The target was a pyridoxamine 5-phosphate oxidase-related FMN-binding protein from Bacillota.

Target sequence: MELKEYFASVKGTGILSTADDKGVVNAAVYASPHCLEDGLVAFIMRPRKTHENIILNPSACFLFIEAGKMEGKRIYLTKVKEEKNSELLFSLRRHCKQDESERKEDLYLVFFKVDKVRNLVGDQEV

Starting nanobody sequence: QWQLVESGGGLVQAGGSLRLSCTASGFTFLVGPMGWYRQTAGNEREWVAWIYPRGQTVYADSVKGRFTISRDNAKNTVYLQMNSLKPEDTAVYYCAANFVDRETSEQYEYWGQGTPVTVSS

Here is the predicted structure of the unmutated complex.
């Protein structure tokens, strides 16, 4: 349960790193994941580079830096499934769903298994 | 025009095995991730297993250890070996495929028509 409580109480900046099936990397700013039952975490993605990569390569790393200090987490992830424009997706985005775009752009709720959690600095697992 | 065609479904006793196949027919296209979903009456489709172009596999917890997904890229075919089948595995099994056109960044999603599997107790 550590991640759910952690992201509920700790503010910071998140970066989600992905790569395509040839290893070409991408990194993008993402809000903290939605921690779901069964230990899954989920991110809402637009059909941009991050999503394109995760379609071809299920591996991702979420780097999280706590506000105001050099502490945080590196969270290693494997995609397990996704939902396109689902009711769950929109319920998780409720406060933001109207602000950015109603341009009929598809949105994806992408679910990940957490493989490993490490501290931001160093190589020790948490 | 290309499509996904499933085969190998049928009736089997609990504890038995089936092997599903899904062939992408048509002209050669980029190899993309492929996988399986299943659907019982009155429920949404449930993800089962997924295999990526580099060979990574991911399974739903309910089938892990019992089902094995594999692919033969030369035949554009994905297999789902289902062992130790239980009555709760009864469903229509759908093959799915995704790919990305690297030049246009277009994303494509394809589904088969489904193959029914019934596991009798």
């Amino acid at each position: 349960m550590e991640l759910k409580e952690y992201f509920a109480s700790v503010k910071g900046t998140g970066i989600l790193s992905t790569a395509d099936d040839k290893g070409v990397v991408n990194a993008a700013v993402y809000a903290s994941p939605h921690c779901l039952e069964d230990g899954l975490v989920a991110f809402i993605m637009r059909p941009r580079k991050t999503h394109e990569n995760i379609i071809l390569n299920p591996s991702a790393c979420f780097l999280f830096i706590e506000a105001g200090k050099m502490e945080g987490k590196r969270i290693y992830l494997t995609k397990v499934k996704e939902e396109k424009n689902s009711e769950l997706l929109f319920s998780l985005r409720r406060h933001c769903k109207q602000d950015e775009s109603e341009r009929k752009e598809d949105l994806y709720l992408v679910f990940f298994k957490v493989d490993k959690v490490r501290n931001l600095v160093g190589d020790q697992e948490v | 025009q290309w499509q996904l065609v499933e085969s190998g479904g049928g009736l089997v006793q609990a504890g038995g095995s089936l092997r599903l196949s899904c062939t992408a027919s048509g002209f050669t296209f980029l190899v993309g991730p492929m996988g399986w979903y299943r659907q019982t009456a009155g429920n949404e489709r449930e993800w089962v297993a997924w295999i990526y172009p580099r060979g990574q596999t991911v399974y739903a917890d309910s089938v892990k250890g019992r089902f094995t997904i594999s692919r033969d890229n030369a035949k554009n075919t994905v297999y789902l070996q289902m062992n130790s089948l239980k009555p709760e595995d009864t469903a229509v099994y759908y093959c799915a495929a995704n790919f990305v056109d690297r030049e246009t960044s277009e994303q494509y999603e394809y589904w088969g028509q489904g193959t029914p599997v019934t596991v009798s107790s």

All structures were predicted, and every change in binding reflects a computational model's assessment of those structures rather than a measurement.

## Round 1: E103D

E103D shortened an acidic side chain in the binder's CDR3, where Glu103 had no steady contact with the target. Predicted binding was reduced, and the starting design remained the parent sequence. The variant could not be placed confidently on the target, and the contacts did not explain the loss.

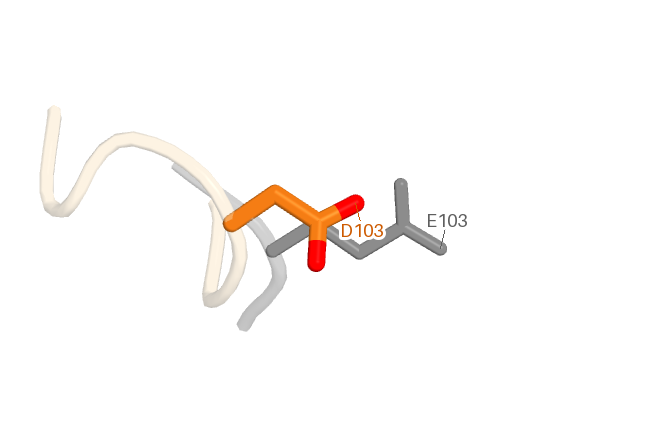
E103D is shown with the old side chain in gray and the new one in orange; target residues, blue in the close-ups, were too distant to draw here. Here and below, any dashes link polar atoms that lie close in one sampled model; the discussion ignores those that don't recur across predictions.

## Round 2: V31I

V31I added one carbon to Val31 in CDR1, a residue that did not consistently touch the target. By the model, the variant was less likely to bind than the parent sequence. Its binding geometry was uncertain, and no contact accounted for the result.

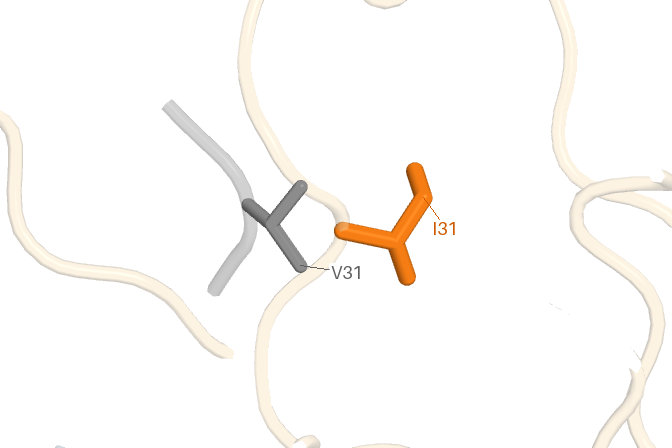
V31I is shown with no target residue near enough to draw.

## Round 3: Y52N

Y52N put a small amide in place of Tyr52 in CDR2, which lay against target Ile55, Leu56, Asn57 and Pro58. The edit reduced predicted binding. No reliable arrangement of the complex emerged, but asparagine probably could not cover this largely nonpolar stretch as tyrosine had.

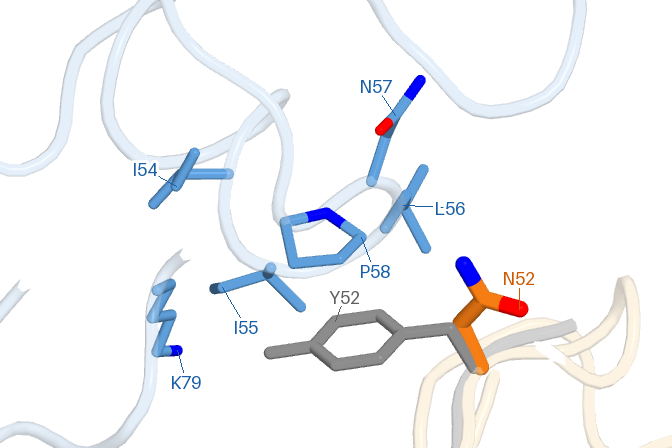
Y52N is overlaid on the parent pose beside target Ile54 through Pro58 and Lys79.

## Round 4: V100F

V100F introduced an aromatic ring at Val100 in CDR3, which rested on Glu52, Ile55 and Leu56 of a target helix. Predicted binding fell below that of the parent sequence. The new contacts could not be assigned with confidence, although phenylalanine may have been too bulky for the space against the helix.

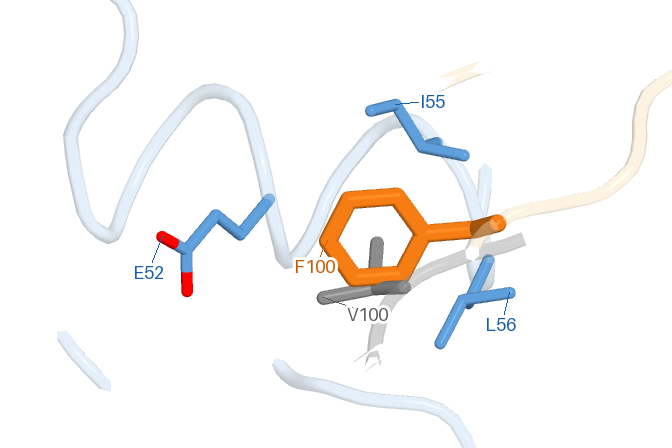
V100F is shown with target Glu52, Ile55 and Leu56.

## Round 5: Y52F and S105D

Y52F removed the hydroxyl from binder Tyr52, which covered target Ile55 through Pro58. S105D placed an acid at Ser105 in CDR3, a hydrogen-bond partner of target Glu52. The pair made binding less likely, by the model, and left the binder's position unresolved. Aspartate may have been repelled by Glu52, but this round did not separate the two edits.

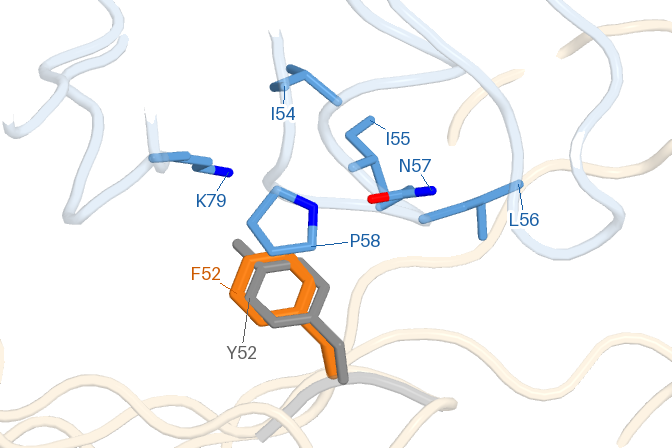
Y52F is shown with target Ile54 through Pro58 and Lys79.

## Round 6: R54K and Q107T

R54K replaced Arg54 in CDR2, which leaned on target Asp21 and hydrogen-bonded to its backbone. Q107T shortened Gln107 in CDR3, which hydrogen-bonded to target His51 and touched Glu52 and Ile55. Predicted binding was reduced, and neither edit was kept. The modelled complex was unreliable. Threonine may have lacked the reach of glutamine, or lysine the hydrogen-bonding geometry of arginine.

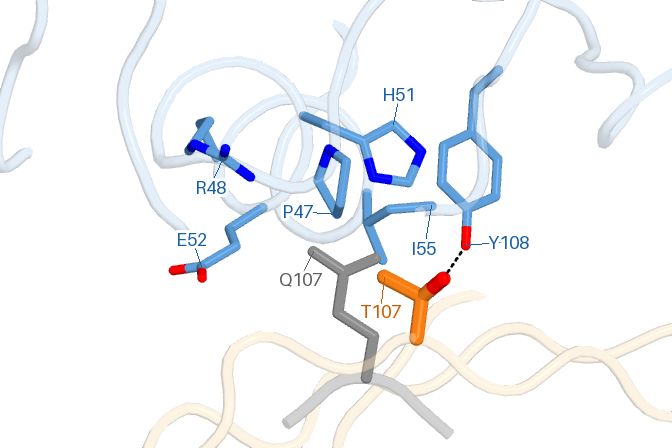
Q107T is shown with target Pro47, Arg48, His51, Glu52, Ile55 and Tyr108.

## Round 7: V58Q

V58Q gave a longer, polar side chain to Val58 in CDR2, which sat against target Val80. Predicted binding improved, and the variant became the parent sequence. Gln58 formed a hydrogen bond to the backbone of target Lys79, while both this position and framework Trp47 lost their packing against Val80. The new bond to the target strand apparently outweighed those losses.

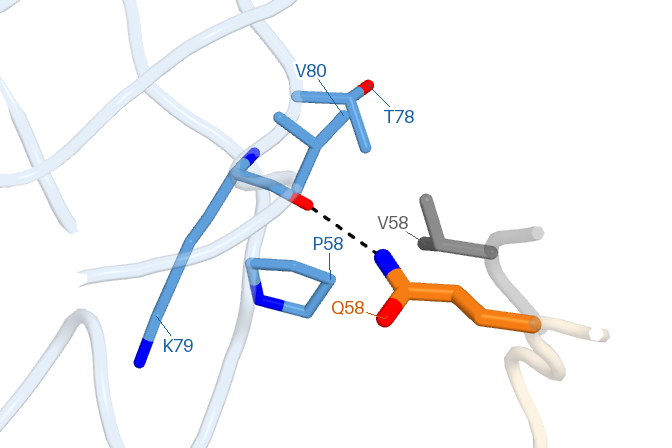
V58Q is shown with target Pro58, Thr78, Lys79 and Val80.

## Round 8: Q58R and R102K

Q58R replaced the binder glutamine bonded to the backbone of target Lys79. R102K altered Arg102 in CDR3, which formed salt bridges with target Asp20 and Asp21 and lay near the like charge of Lys22. By the model, this variant was much less likely to bind. It adopted no dependable pose. A positive charge near Lys79 or poorer pairing with the aspartates could each have contributed.

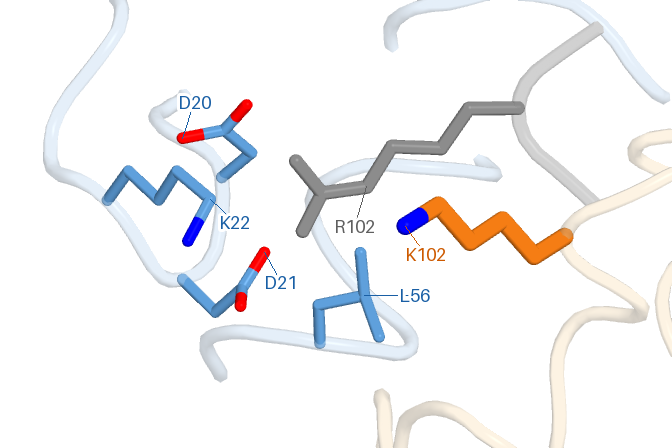
R102K is overlaid on the parent pose beside target Asp20, Asp21, Lys22 and Leu56.

## Round 9: Y52F

Y52F was made alone on the Gln58 parent sequence, at the binder tyrosine spanning target Ile55 through Pro58. Predicted binding was reduced, and the variant's contacts were uncertain. Since neither asparagine nor phenylalanine had substituted well, the site seemed to favor the ring and hydroxyl together, although no hydrogen bond was identified to explain the hydroxyl's role.

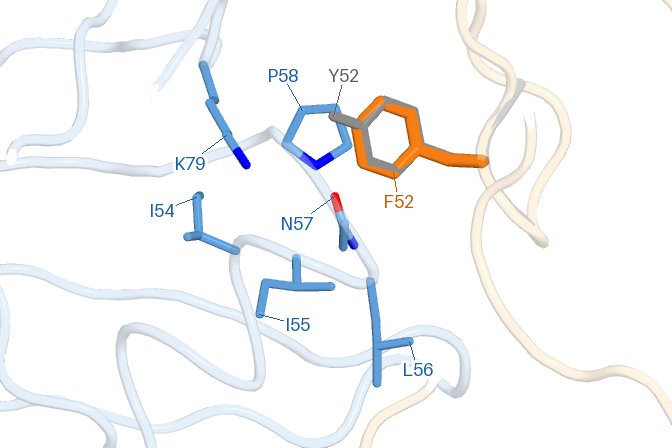
Y52F is shown beside target Ile54, Ile55, Leu56, Asn57, Pro58 and Lys79.

## Round 10: P33F

P33F placed a large aromatic side chain at Pro33 in CDR1, which only grazed target Ile55 and Leu56. Predicted binding dropped sharply. The binder could not be positioned reliably. The ring may have crowded the target helix, since a light contact need not mean there is room to spare.

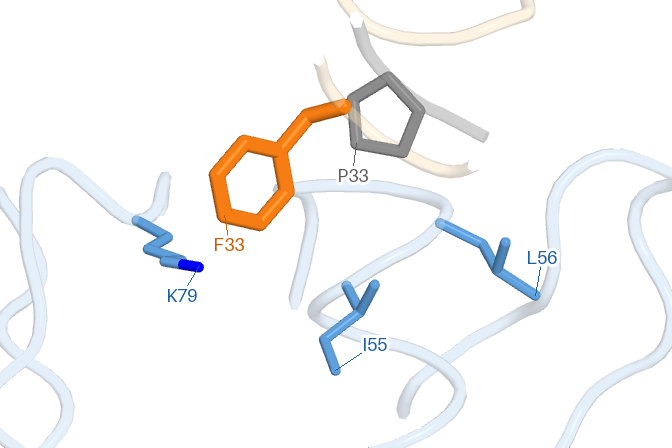
P33F is shown with target Ile55, Leu56 and Lys79.

## Round 11: Q58Y

Q58Y exchanged binder Gln58, the hydrogen-bond partner of the target Lys79 backbone, for tyrosine. The model rated the variant far less likely to bind than the parent sequence. No clear binding mode emerged. The rigid ring plausibly fitted poorly beside the target strand and could not reproduce the amide's bond.

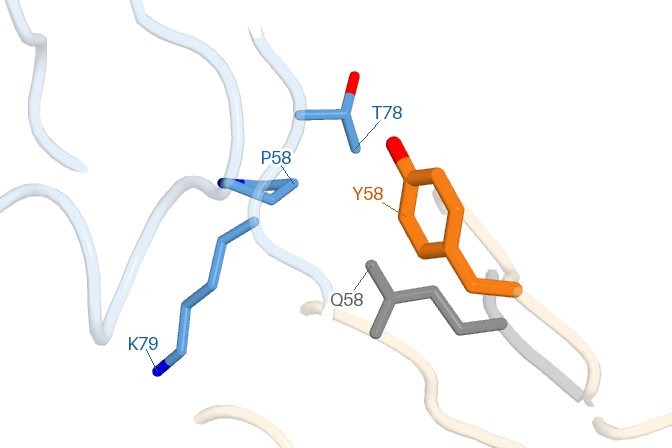
Q58Y is shown with target Pro58, Thr78 and Lys79.

## Round 12: R102Y

R102Y put a neutral aromatic residue in place of binder Arg102, which paired with target Asp20 and Asp21 close to Lys22. Predicted binding was greatly reduced, with no trustworthy placement of the variant. Attraction to the acidic loop probably mattered more than any relief from repulsion by Lys22.

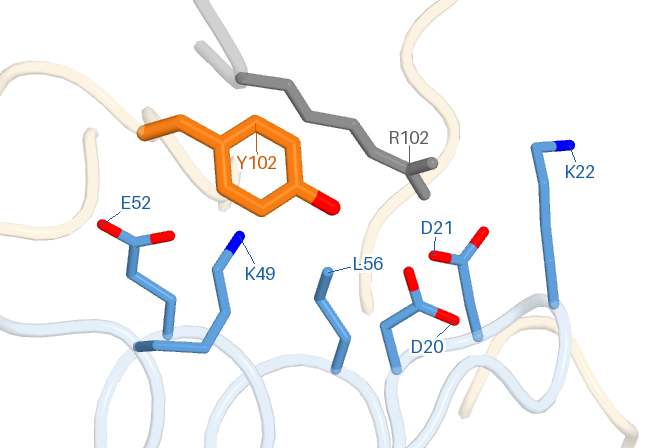
R102Y is overlaid on the parent pose beside target Asp20, Asp21, Lys22, Lys49, Glu52 and Leu56.

## Round 13: F29N and P33A

Both edits lay in CDR1. F29N replaced Phe29, which had no stable target contact, and P33A replaced Pro33, which brushed target Ile55 and Leu56. By the model, the variant was more likely to bind, and both edits joined Gln58 in the parent sequence.

Asn29 still made no steady contact, and Ala33 touched Ile55 only lightly. Elsewhere, binder Val31 and Pro53 gained packing against target Leu56, and binder Gln107 against target Pro47, while binder Arg102 lost its salt bridge to target Asp20. The altered loop may have let neighboring residues settle onto the helix, but neither edit could be credited alone.

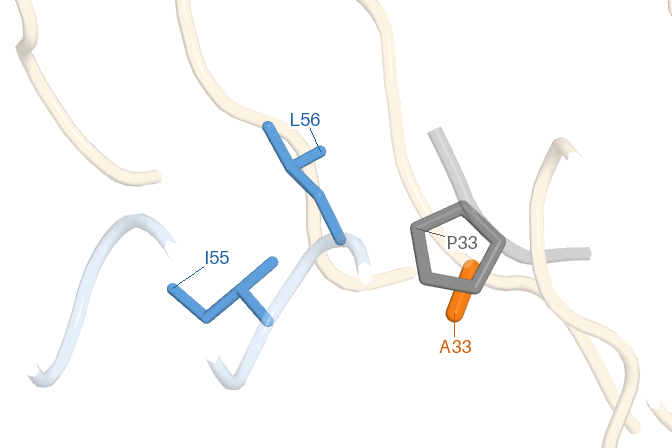
P33A is shown with target Ile55 and Leu56.

## Round 14: N98D

N98D converted an amide to an acid at Asn98 in CDR3, which made marginal contact with target Ile55, Lys79 and Glu82. A large reduction in predicted binding followed, and the new contacts were indeterminate. Because the two side chains are similar in size, charge was the likely cause, perhaps through repulsion by Glu82 or the cost of shielding a carboxylate from water beside Ile55.

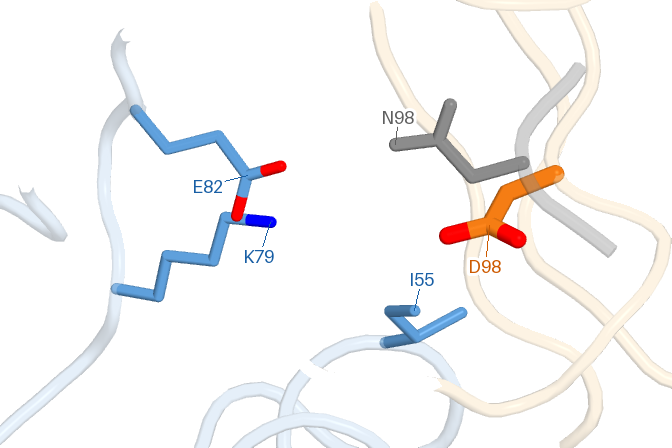
N98D is overlaid on the parent pose beside target Ile55, Lys79 and Glu82.

## Round 15: Q58V

Q58V restored the original valine at binder position 58, where glutamine hydrogen-bonded to the backbone of target Lys79. Predicted binding was improved, and the reversion was carried forward.

Val58 now rested on target Pro58 and Thr78, rather than on Val80 as at the start. Binder Trp47 regained its packing against Val80 and hydrogen-bonded to that residue's backbone. Binder Ala33 formed a backbone-to-backbone hydrogen bond with target Ile55, while binder Val100 lost its packing against Ile55. The contrast with round 7 suggested that the CDR1 edits had changed how the binder sat, and with it the preference at position 58. Alanine also has a backbone NH that proline lacks, which may have permitted the bond to Ile55.

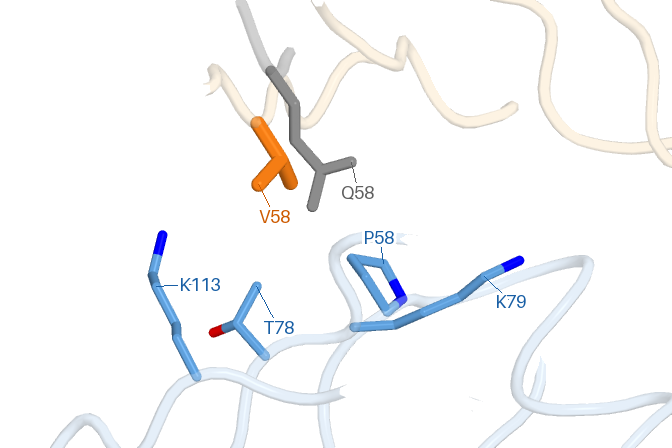
Q58V is shown with target Pro58, Thr78, Lys79 and Lys113.

## Round 16: R54G

R54G removed the side chain of binder Arg54, which lay against target Asp21 and hydrogen-bonded to its backbone. Predicted binding was reduced, so the parent sequence was retained. Gly54 made no lasting contact with the target. Loss of the hold on Asp21 was the likely reason, possibly compounded by a more flexible CDR2.

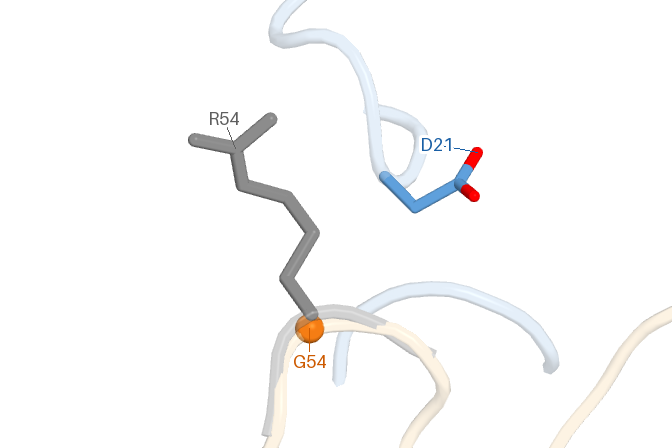
R54G is shown with target Asp21.

## The design and the target's preferences

The best design came from round 15 and differed from the start only by F29N and P33A. By the model, it was far more likely to bind than the starting nanobody, and its interface was predicted with moderate confidence.

Final nanobody sequence: QWQLVESGGGLVQAGGSLRLSCTASGFTNLVGAMGWYRQTAGNEREWVAWIYPRGQTVYADSVKGRFTISRDNAKNTVYLQMNSLKPEDTAVYYCAANFVDRETSEQYEYWGQGTPVTVSS

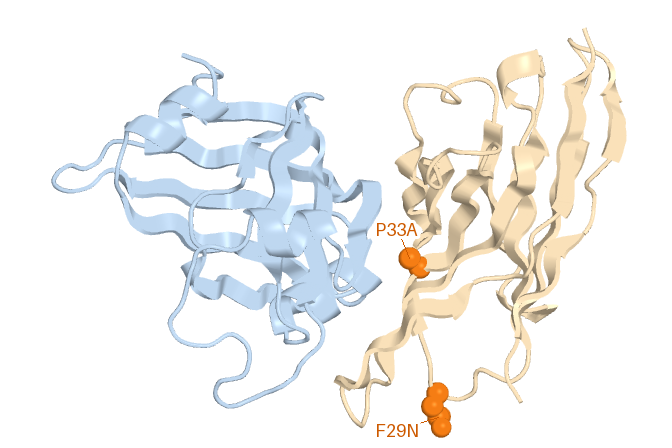
The final complex is shown with the target in pale blue, the binder in pale orange and the side chains changed by F29N and P33A as orange spheres.

The predictions favored a binder that enclosed target Ile55 and Leu56, using tyrosine at binder position 52 and compact side chains at Val31, Ala33, Pro53, Asn98 and Val100. Ala33 was favored together with Asn29. Around this patch, binder Arg54 and Arg102 engaged target Asp21, while neutral Ser105 and Gln107 hydrogen-bonded to target Glu52 and His51, respectively. Along the target strand, binder Trp47 and Trp50 bonded to the Val80 backbone, though neither was varied. Binder position 58 favored glutamine with the original CDR1 and valine with the edited one.

The predictions argued against aromatic bulk at binder positions 33, 58 and 100, a negative charge at 98, and replacement of Tyr52 or either interface arginine. They also disfavored the conservative edits E103D and V31I in the starting design, where neither position steadily touched the target.